Mutations at the interface of an antibody Fv with a HicB-like antitoxin

The target is a bacterial protein containing a HicB-like antitoxin domain, with the sequence: MKSTNTILHYYAIFDPALEGGYNVVFPSFPGCVTFGRTFEEAKIKAREVLELWIEELLQEGQDVPLYFHHPIVDEIEIKSPQKINDRLCVR

The starting antibody Fv has the sequences: VH: QVQLVQSGAEVKKPGASVKVSCKASGYTLTSGLMNWMRQAPGQGLEWMGWIYLASGNTKYADKFQGRVTFTLDTSISTAYMELSRLRSDDTAVYYCARFSLVRPNNQYWGQGTLVTVSS VL: DVVMTQSPLSLPVTLGQPASISCRSSQSFNTILDKAAIHWYLQKPGQSPQLLIYKLSKRKSGVPDRFSGSGSGTDFTLKISRVEAEDVGVYYCMQSLSVQLTFGQGTKLEIK

Predicted complex (target, then binder):
Amino acid sequence: MKSTNTILHYYAIFDPALEGGYNVVFPSFPGCVTFGRTFEEAKIKAREVLELWIEELLQEGQDVPLYFHHPIVDEIEIKSPQKINDRLCVR
Amino acid sequence: QVQLVQSGAEVKKPGASVKVSCKASGYTLTSGLMNWMRQAPGQGLEWMGWIYLASGNTKYADKFQGRVTFTLDTSISTAYMELSRLRSDDTAVYYCARFSLVRPNNQYWGQGTLVTVSS
Amino acid sequence: DVVMTQSPLSLPVTLGQPASISCRSSQSFNTILDKAAIHWYLQKPGQSPQLLIYKLSKRKSGVPDRFSGSGSGTDFTLKISRVEAEDVGVYYCMQSLSVQLTFGQGTKLEIK
């Protein structure tokens, strides 16, 4: 289904991948995921997968959040609980 | 019980086209993606693309762009895959499979259709 | 495109022994993505592929608990704790991250 006159807003998280590109998730839709090799590609793929996901929910008669929460993103600083000289891991 | 039943085996000459049907029973073709895969003899699975059942929008793998067409006839709950300008290396079993994006454990596969391309 | 590379491609196993099949992606997945997008299939001789494990580690209904999936980042593993004769076939990993599905090359499991 093509988009309608109603505009829906959802947050996506673009998580840089080790090899480059971005892993994309949607907090409002657990399991709705994608990947793009650049931020611009990731945005395009994010829109595509989100539209498909919401359309499937609607066709199945499932609930779709019709409004969203405004998340607050902040940085939390801590002292390291132990020395990490030789325990730093990158996933 | 949901089933996807594909059309029977076909033998084609190089340069011809083939159209494989995939009929759903116990399920109306209204949601999710109908994927098409193929498997050459002794080889692995190769994704060809999908058709989005609600809208009929398609995505084709780059390898098949320009040679493959997916269509739907919702009045008879049937999806079609047409592959043109056949070559001997198109000899394969062709599968349709309905995948749910939201519920990935909800998948249904057709039984496969052998297409043989030979001179 | 994300490439899925399986090893081994051929896996002869003695009945009752464990088996392990590896799948490596060309792209590193964060922990949320791997739990959403990594799946395993079994194709028994003469049959269509059947979903075995979905969302990294969840068994499809009817799949015995001797099958388990795990992994993270680029490395994913299907384990069979004790191989039985009915487990013969070709195993595929598959990723569904992009709007394109990608299968590994397959691992043929045989009883030796």

Binder residues are marked HC (heavy chain) or LC (light chain), and unmarked residues belong to the target. Numbering is sequential along each chain. Both the structures and the verdicts on binding are computed predictions, not measurements.

The site combines a helical face, where acidic E48, E55, E56 and E60 flank nonpolar V49, L52, W53 and L57, with strands carrying N23, V25, V33, T34 and F35. Initially the HC loops cover the helical face, with HC R98 and HC R103 both salt-bridged to E60, while the LC loops lie mainly over the strands.

Trial 1. HC S to T at position 100 and LC A to R at position 37 together rank lower than the start. HC S100 hydrogen-bonds to E56 beforehand, and LC A37 grazes V33. The variant cannot be placed reliably on the target, so its contacts offer no explanation.

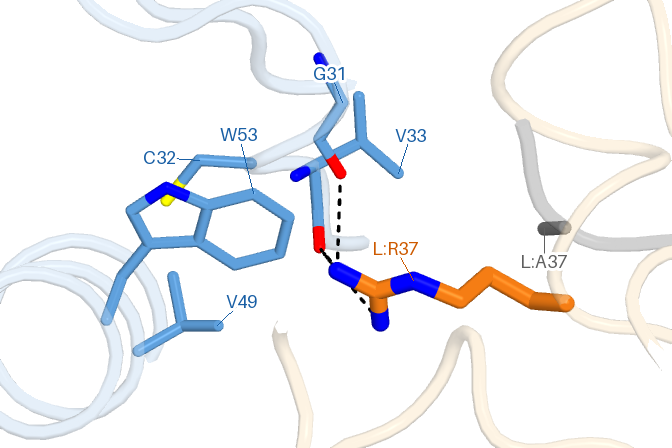
LC A to R at position 37 near V33, V49 and W53, with the old side chain gray, the new one orange and target residues blue. Dashes in these pictures mark polar contacts in a single prediction; the text counts only contacts that most of the models share.

Trial 2. With HC Y to S at position 52 and LC S to N at position 98, predicted affinity rises, and the variant becomes the running best. HC S52 trades the tyrosine's packing against L52 and E55 for a hydrogen bond to E55, and HC S55 gains one too. Where serine made little contact, LC N98 hydrogen-bonds to T34 and the F35 backbone and rests against K45. Either new polar network could account for the gain.

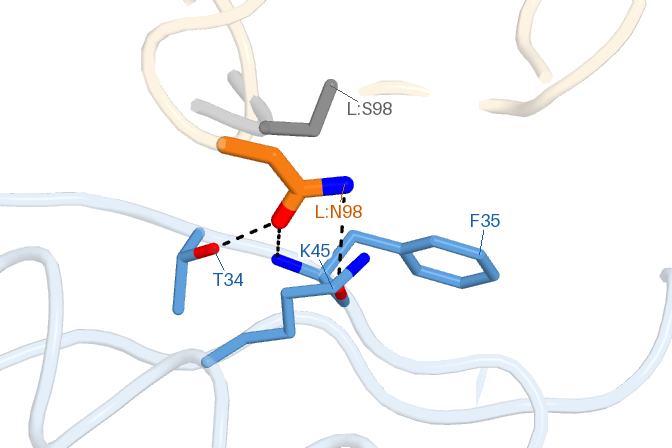
LC S to N at position 98, with T34, F35 and K45.

Trial 3. HC A to S at position 54, paired with LC A to S at position 36, scores below the running best. HC S54 keeps alanine's packing with E55 and Q59 and adds a hydrogen bond to E55, while LC S36 newly brushes G31 and V33. These contacts do not explain the decline.

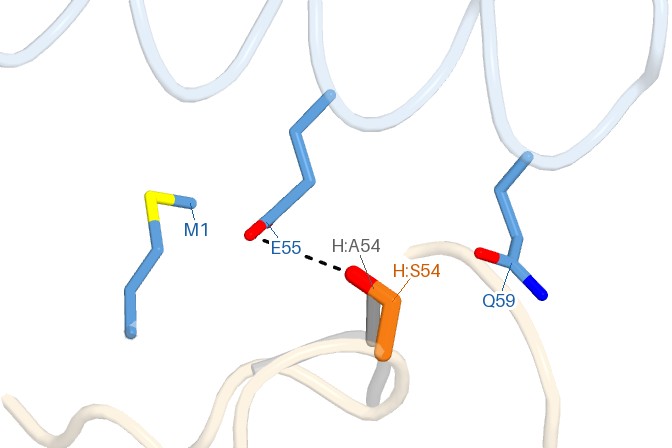
HC A to S at position 54, beside E55 and Q59.

Trial 4. HC S to N at position 31 and HC K to N at position 59 are jointly disfavored by the calculation. HC N31 lies against Q59 without serine's hydrogen bond to E60, and HC N59 gives up lysine's salt bridge to E48. HC R98 also loses its bridge to E60, so poorer pairing with the acidic helix is a likely cause.

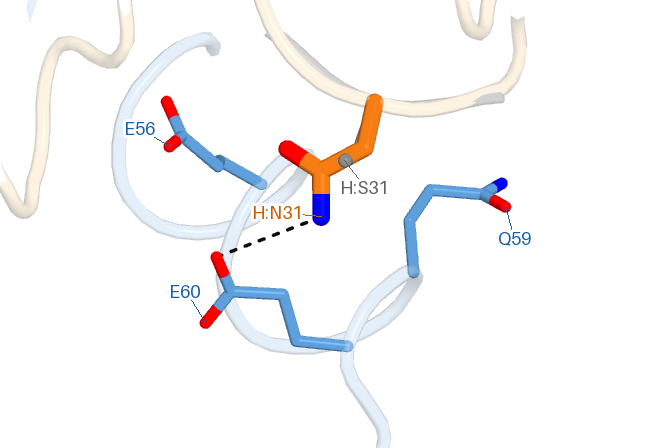
HC S to N at position 31, with E56, Q59 and E60.

Trial 5. Combining HC S to T at position 31 with LC N to R at position 30 is expected to hurt. HC T31 preserves the hydrogen bond to E60, but LC R30 replaces a hydrogen bond to D15 with glancing contacts. That loss may contribute, as may HC K59 approaching the similarly charged K45.

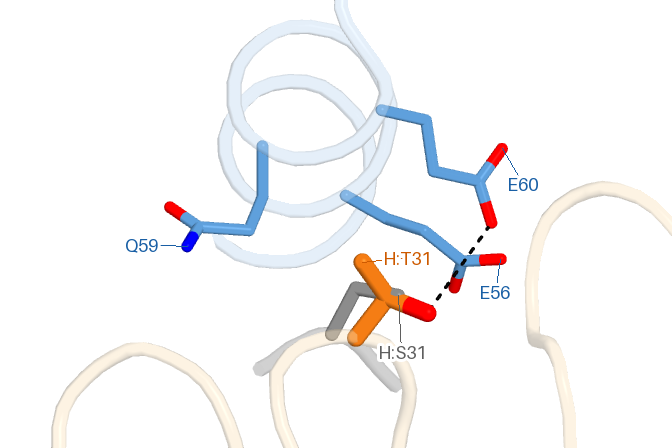
HC S to T at position 31, near E56, Q59 and E60.

Trial 6. After HC S to K at position 31 and HC K to N at position 59, predicted affinity falls. HC K31 lies along Q59 and E60 without serine's hydrogen bond, and HC N59 scarcely reaches E48. The same two salt bridges disappear as in trial 4, again suggesting a cost to leaving these glutamates with fewer partners.

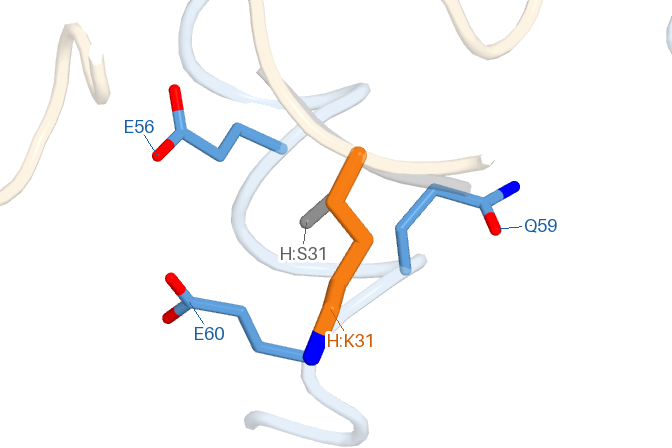
HC S to K at position 31, beside E56, Q59 and E60.

Trial 7. LC K to N at position 35 and LC V to L at position 99 leave the ranking essentially unchanged and are not kept. Unlike the disengaged lysine, LC N35 contacts V25 and V33 and hydrogen-bonds to the G31 backbone. LC L99 extends valine's packing from L52 to E48 and V49. Added contact alone evidently does not ensure a gain.

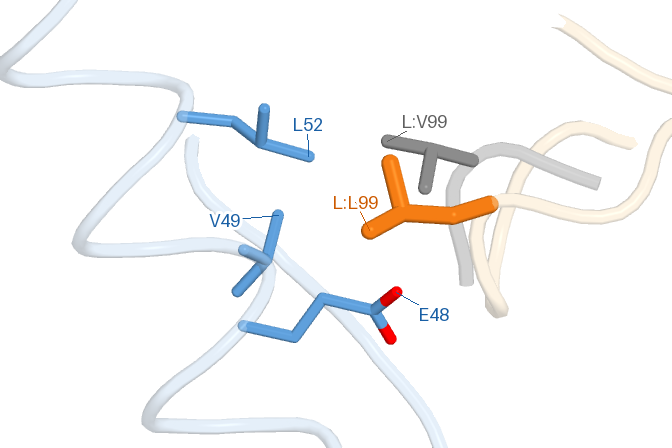
LC V to L at position 99, with E48, V49 and L52.

Trial 8. HC S to H at position 55 and HC S to N at position 100 rank far lower. The serines hydrogen-bond to E55 and E56, respectively. Larger side chains might disturb these bonds, but the variant has no dependable modeled placement to confirm it.

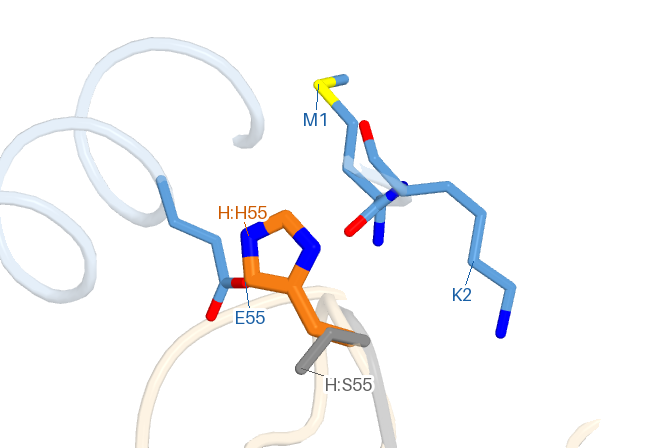
HC S to H at position 55 near M1, K2 and E55, overlaid on the earlier design's pose.

Trial 9. LC T to E at position 31 and LC A to L at position 37 score above the running best and are carried forward. Neither residue at LC position 31 steadily contacts the target, whereas LC L37 packs against V33, which alanine hardly reaches. Elsewhere, the HC V102 backbone gains a hydrogen bond to E56 and LC V99 meets V49, although LC S28 loses its bond to E19 and LC L97 leaves V33. Leucine's nonpolar reach is a plausible benefit, though its effect is not isolated.

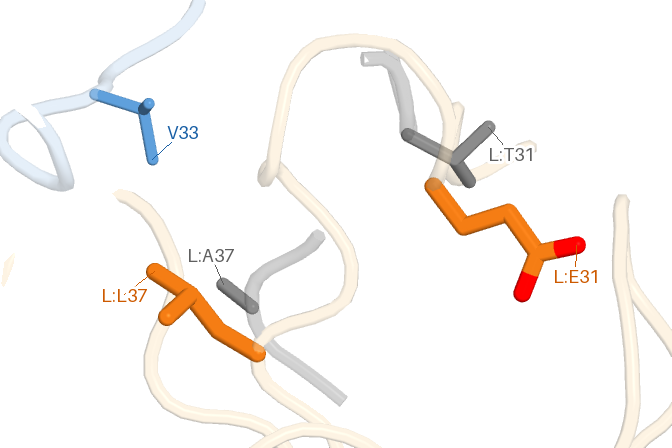
LC A to L at position 37 and LC T to E at position 31, with V33.

Trial 10. With HC S to E at position 52 and HC R to Y at position 103, predicted affinity falls sharply. The binder shifts: HC E52 pairs with R47 instead of E55, and HC Y103 lies against L52, forfeiting arginine's bridge to E60. HC S55 and HC V102 also lose their hydrogen bonds. Repulsion from E55 and the missing positive charge could both drive the displacement.

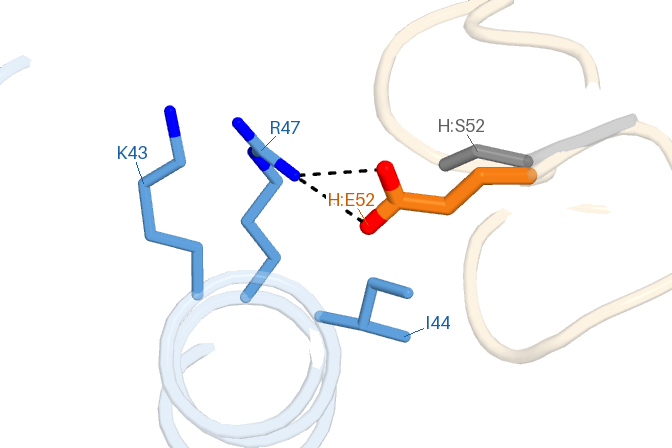
HC S to E at position 52 near K43, I44 and R47, with the old binder overlaid on the new pose.

Trial 11. HC G to D at position 32 and HC S to D at position 52 are strongly disfavored. Beforehand, HC G32 grazes E56 and HC S52 hydrogen-bonds to E55. The variant's placement is uncertain, but two new carboxylates would probably repel these glutamates.

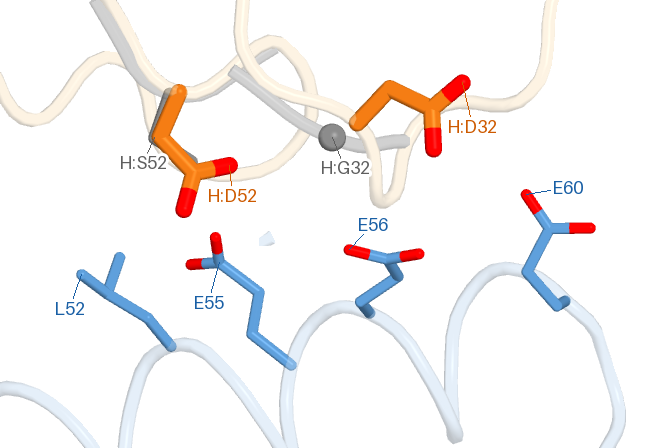
HC S to D at position 52 and HC G to D at position 32 near E55, E56 and E60, overlaid on the earlier design's pose.

Trial 12. HC S to T at position 31, together with HC S to P at position 100, ranks lower. HC T31 retains contact with Q59 but loses the hydrogen bond to E60. HC P100, which has no donor group, cannot replace serine's bond to E56. New packing of LC I32 against V25 and V33 apparently fails to compensate.

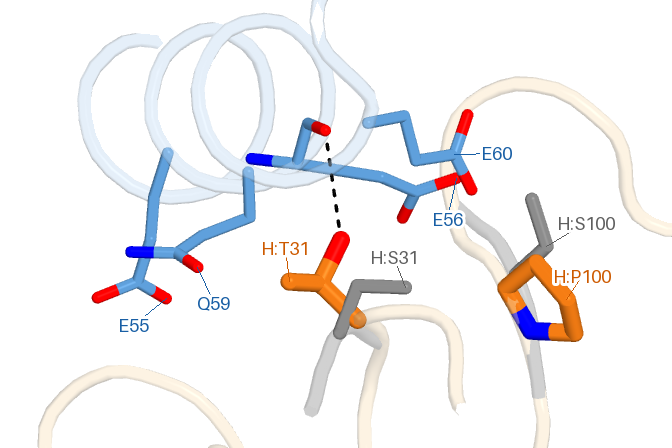
HC S to T at position 31 and HC S to P at position 100, with E56, Q59 and E60.

Trial 13. HC S to R at position 100 and LC S to H at position 28 score about level with the running best, which stands. HC R100 exchanges the hydrogen bond to E56 for a bridge to E60, and LC H28 meets E19 more fully than serine. HC R98 and HC R103 both lose their bridges to E60, so gains and losses may cancel.

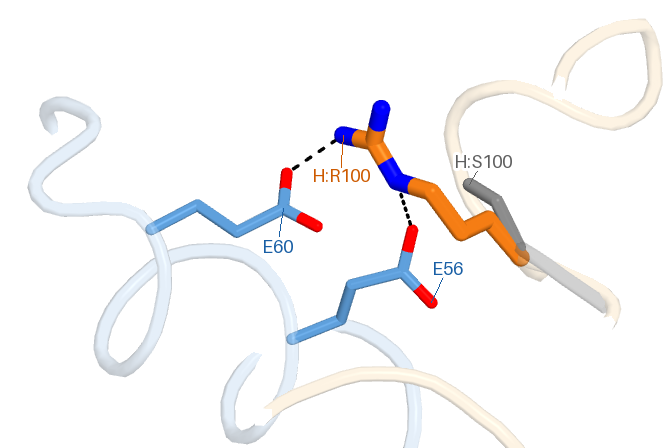
HC S to R at position 100, beside E56 and E60.

Trial 14. HC N to K at position 57 and LC E to D at position 31 are expected to help, and both join the running best. HC K57 just reaches E48 and E51, where asparagine had no steady contact, and LC position 31 stays off the target. LC I32 gains packing with V25 as LC V99 loses V49. Longer-range attraction between lysine and the glutamates is plausible, but such light contacts leave the cause open.

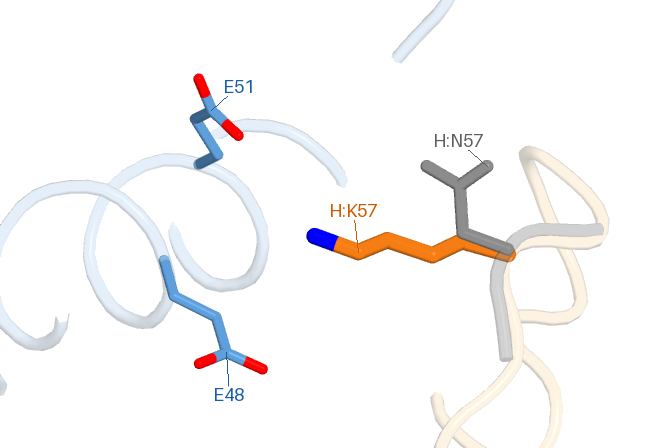
HC N to K at position 57, with E48 and E51.

Trial 15. HC S to K at position 31 and HC R to Y at position 98 score far below the running best. HC K31 replaces serine's hydrogen bond to E60 with a salt bridge, while HC Y98 loses arginine's bridge and only skims E56. A charge supplied from another loop seems an inadequate substitute.

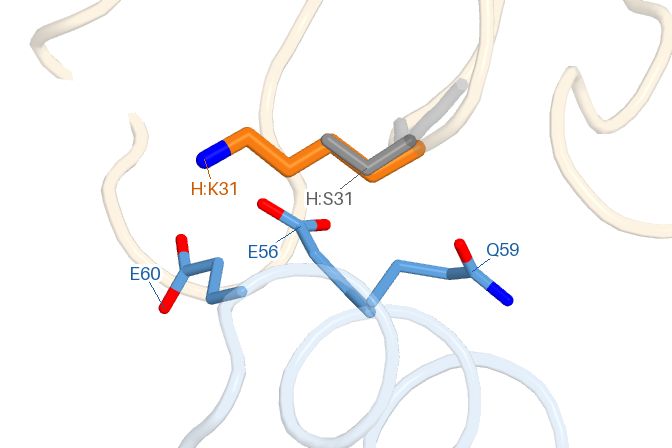
HC S to K at position 31, near E56, Q59 and E60.

Trial 16. When HC S to N at position 55 accompanies HC S to R at position 100, predicted affinity falls. HC R100 bridges to E56 and E60 in place of serine's hydrogen bond, but HC R98 loses its own bridge. HC positions 52 and 55 both lose their hydrogen bonds to E55, which may explain the contrast with trial 13.

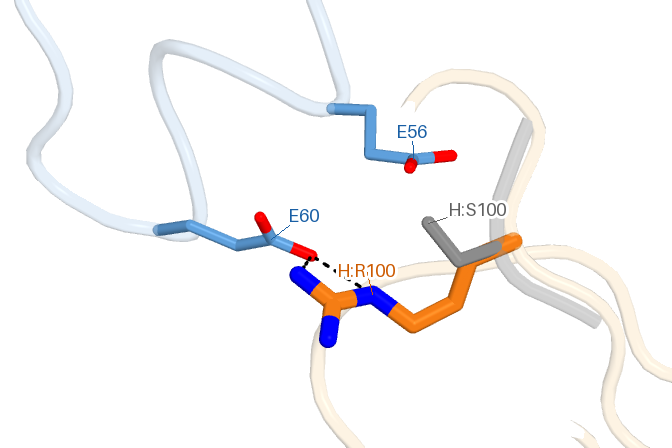
HC S to R at position 100, with E56 and E60.

Trial 17. LC K to A at position 60 and LC Q to K at position 100 are disfavored. LC position 60 has no steady contact either way, and LC K100 loses glutamine's slight contact with K45, perhaps through charge repulsion. LC I32 and LC L33 also lose their packing with V25 and V33, respectively, suggesting an indirect effect.

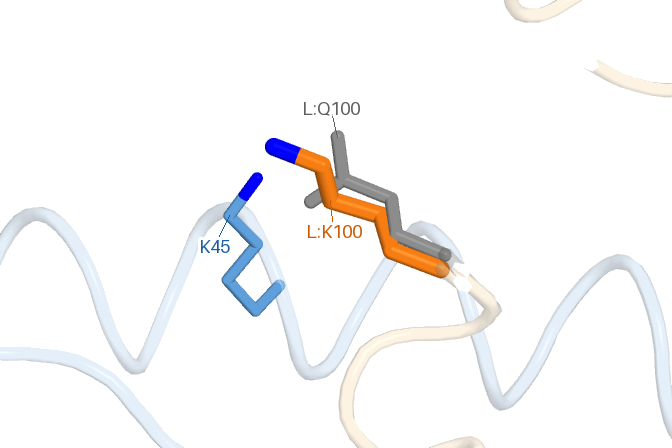
LC Q to K at position 100, with K45.

The best design overall comes from trial 14: VH: QVQLVQSGAEVKKPGASVKVSCKASGYTLTSGLMNWMRQAPGQGLEWMGWISLASGKTKYADKFQGRVTFTLDTSISTAYMELSRLRSDDTAVYYCARFSLVRPNNQYWGQGTLVTVSS VL: DVVMTQSPLSLPVTLGQPASISCRSSQSFNDILDKALIHWYLQKPGQSPQLLIYKLSKRKSGVPDRFSGSGSGTDFTLKISRVEAEDVGVYYCMQSLNVQLTFGQGTKLEIK

It ranks far higher than the start, with a moderately confident predicted interface. Its net mutations are HC Y to S at position 52, HC N to K at position 57, LC T to D at position 31, LC A to L at position 37 and LC S to N at position 98.

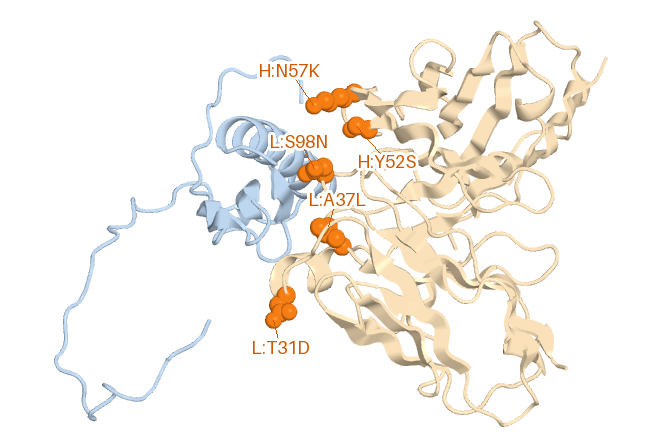
The final complex, with the target pale blue, the binder pale orange and side chains that differ from the start as orange spheres.

Along the helix, the predictions favor small hydrogen-bond donors and well-placed positive charges: HC S52 and HC S55 for E55, HC S100 for E56, HC S31, HC R98 and HC R103 for E60, and HC K59 for E48, with HC K57 nearby. Nonpolar HC W50, HC L101, HC V102 and LC V99 cover the patch formed by L52, W53 and L57. On the strands, the favored design sets aliphatic LC I32, LC L33 and LC L37 against V25 and V33, and the amide of LC N98 against T34 and the F35 backbone.

Because the mutations come in pairs, individual assignments remain inferences. The predictions nonetheless argue against acidic residues at HC position 52, removal of the salt-bridging HC arginines or lysine, and replacement of the serines at HC positions 31, 55 and 100, where the variants tried at best break even.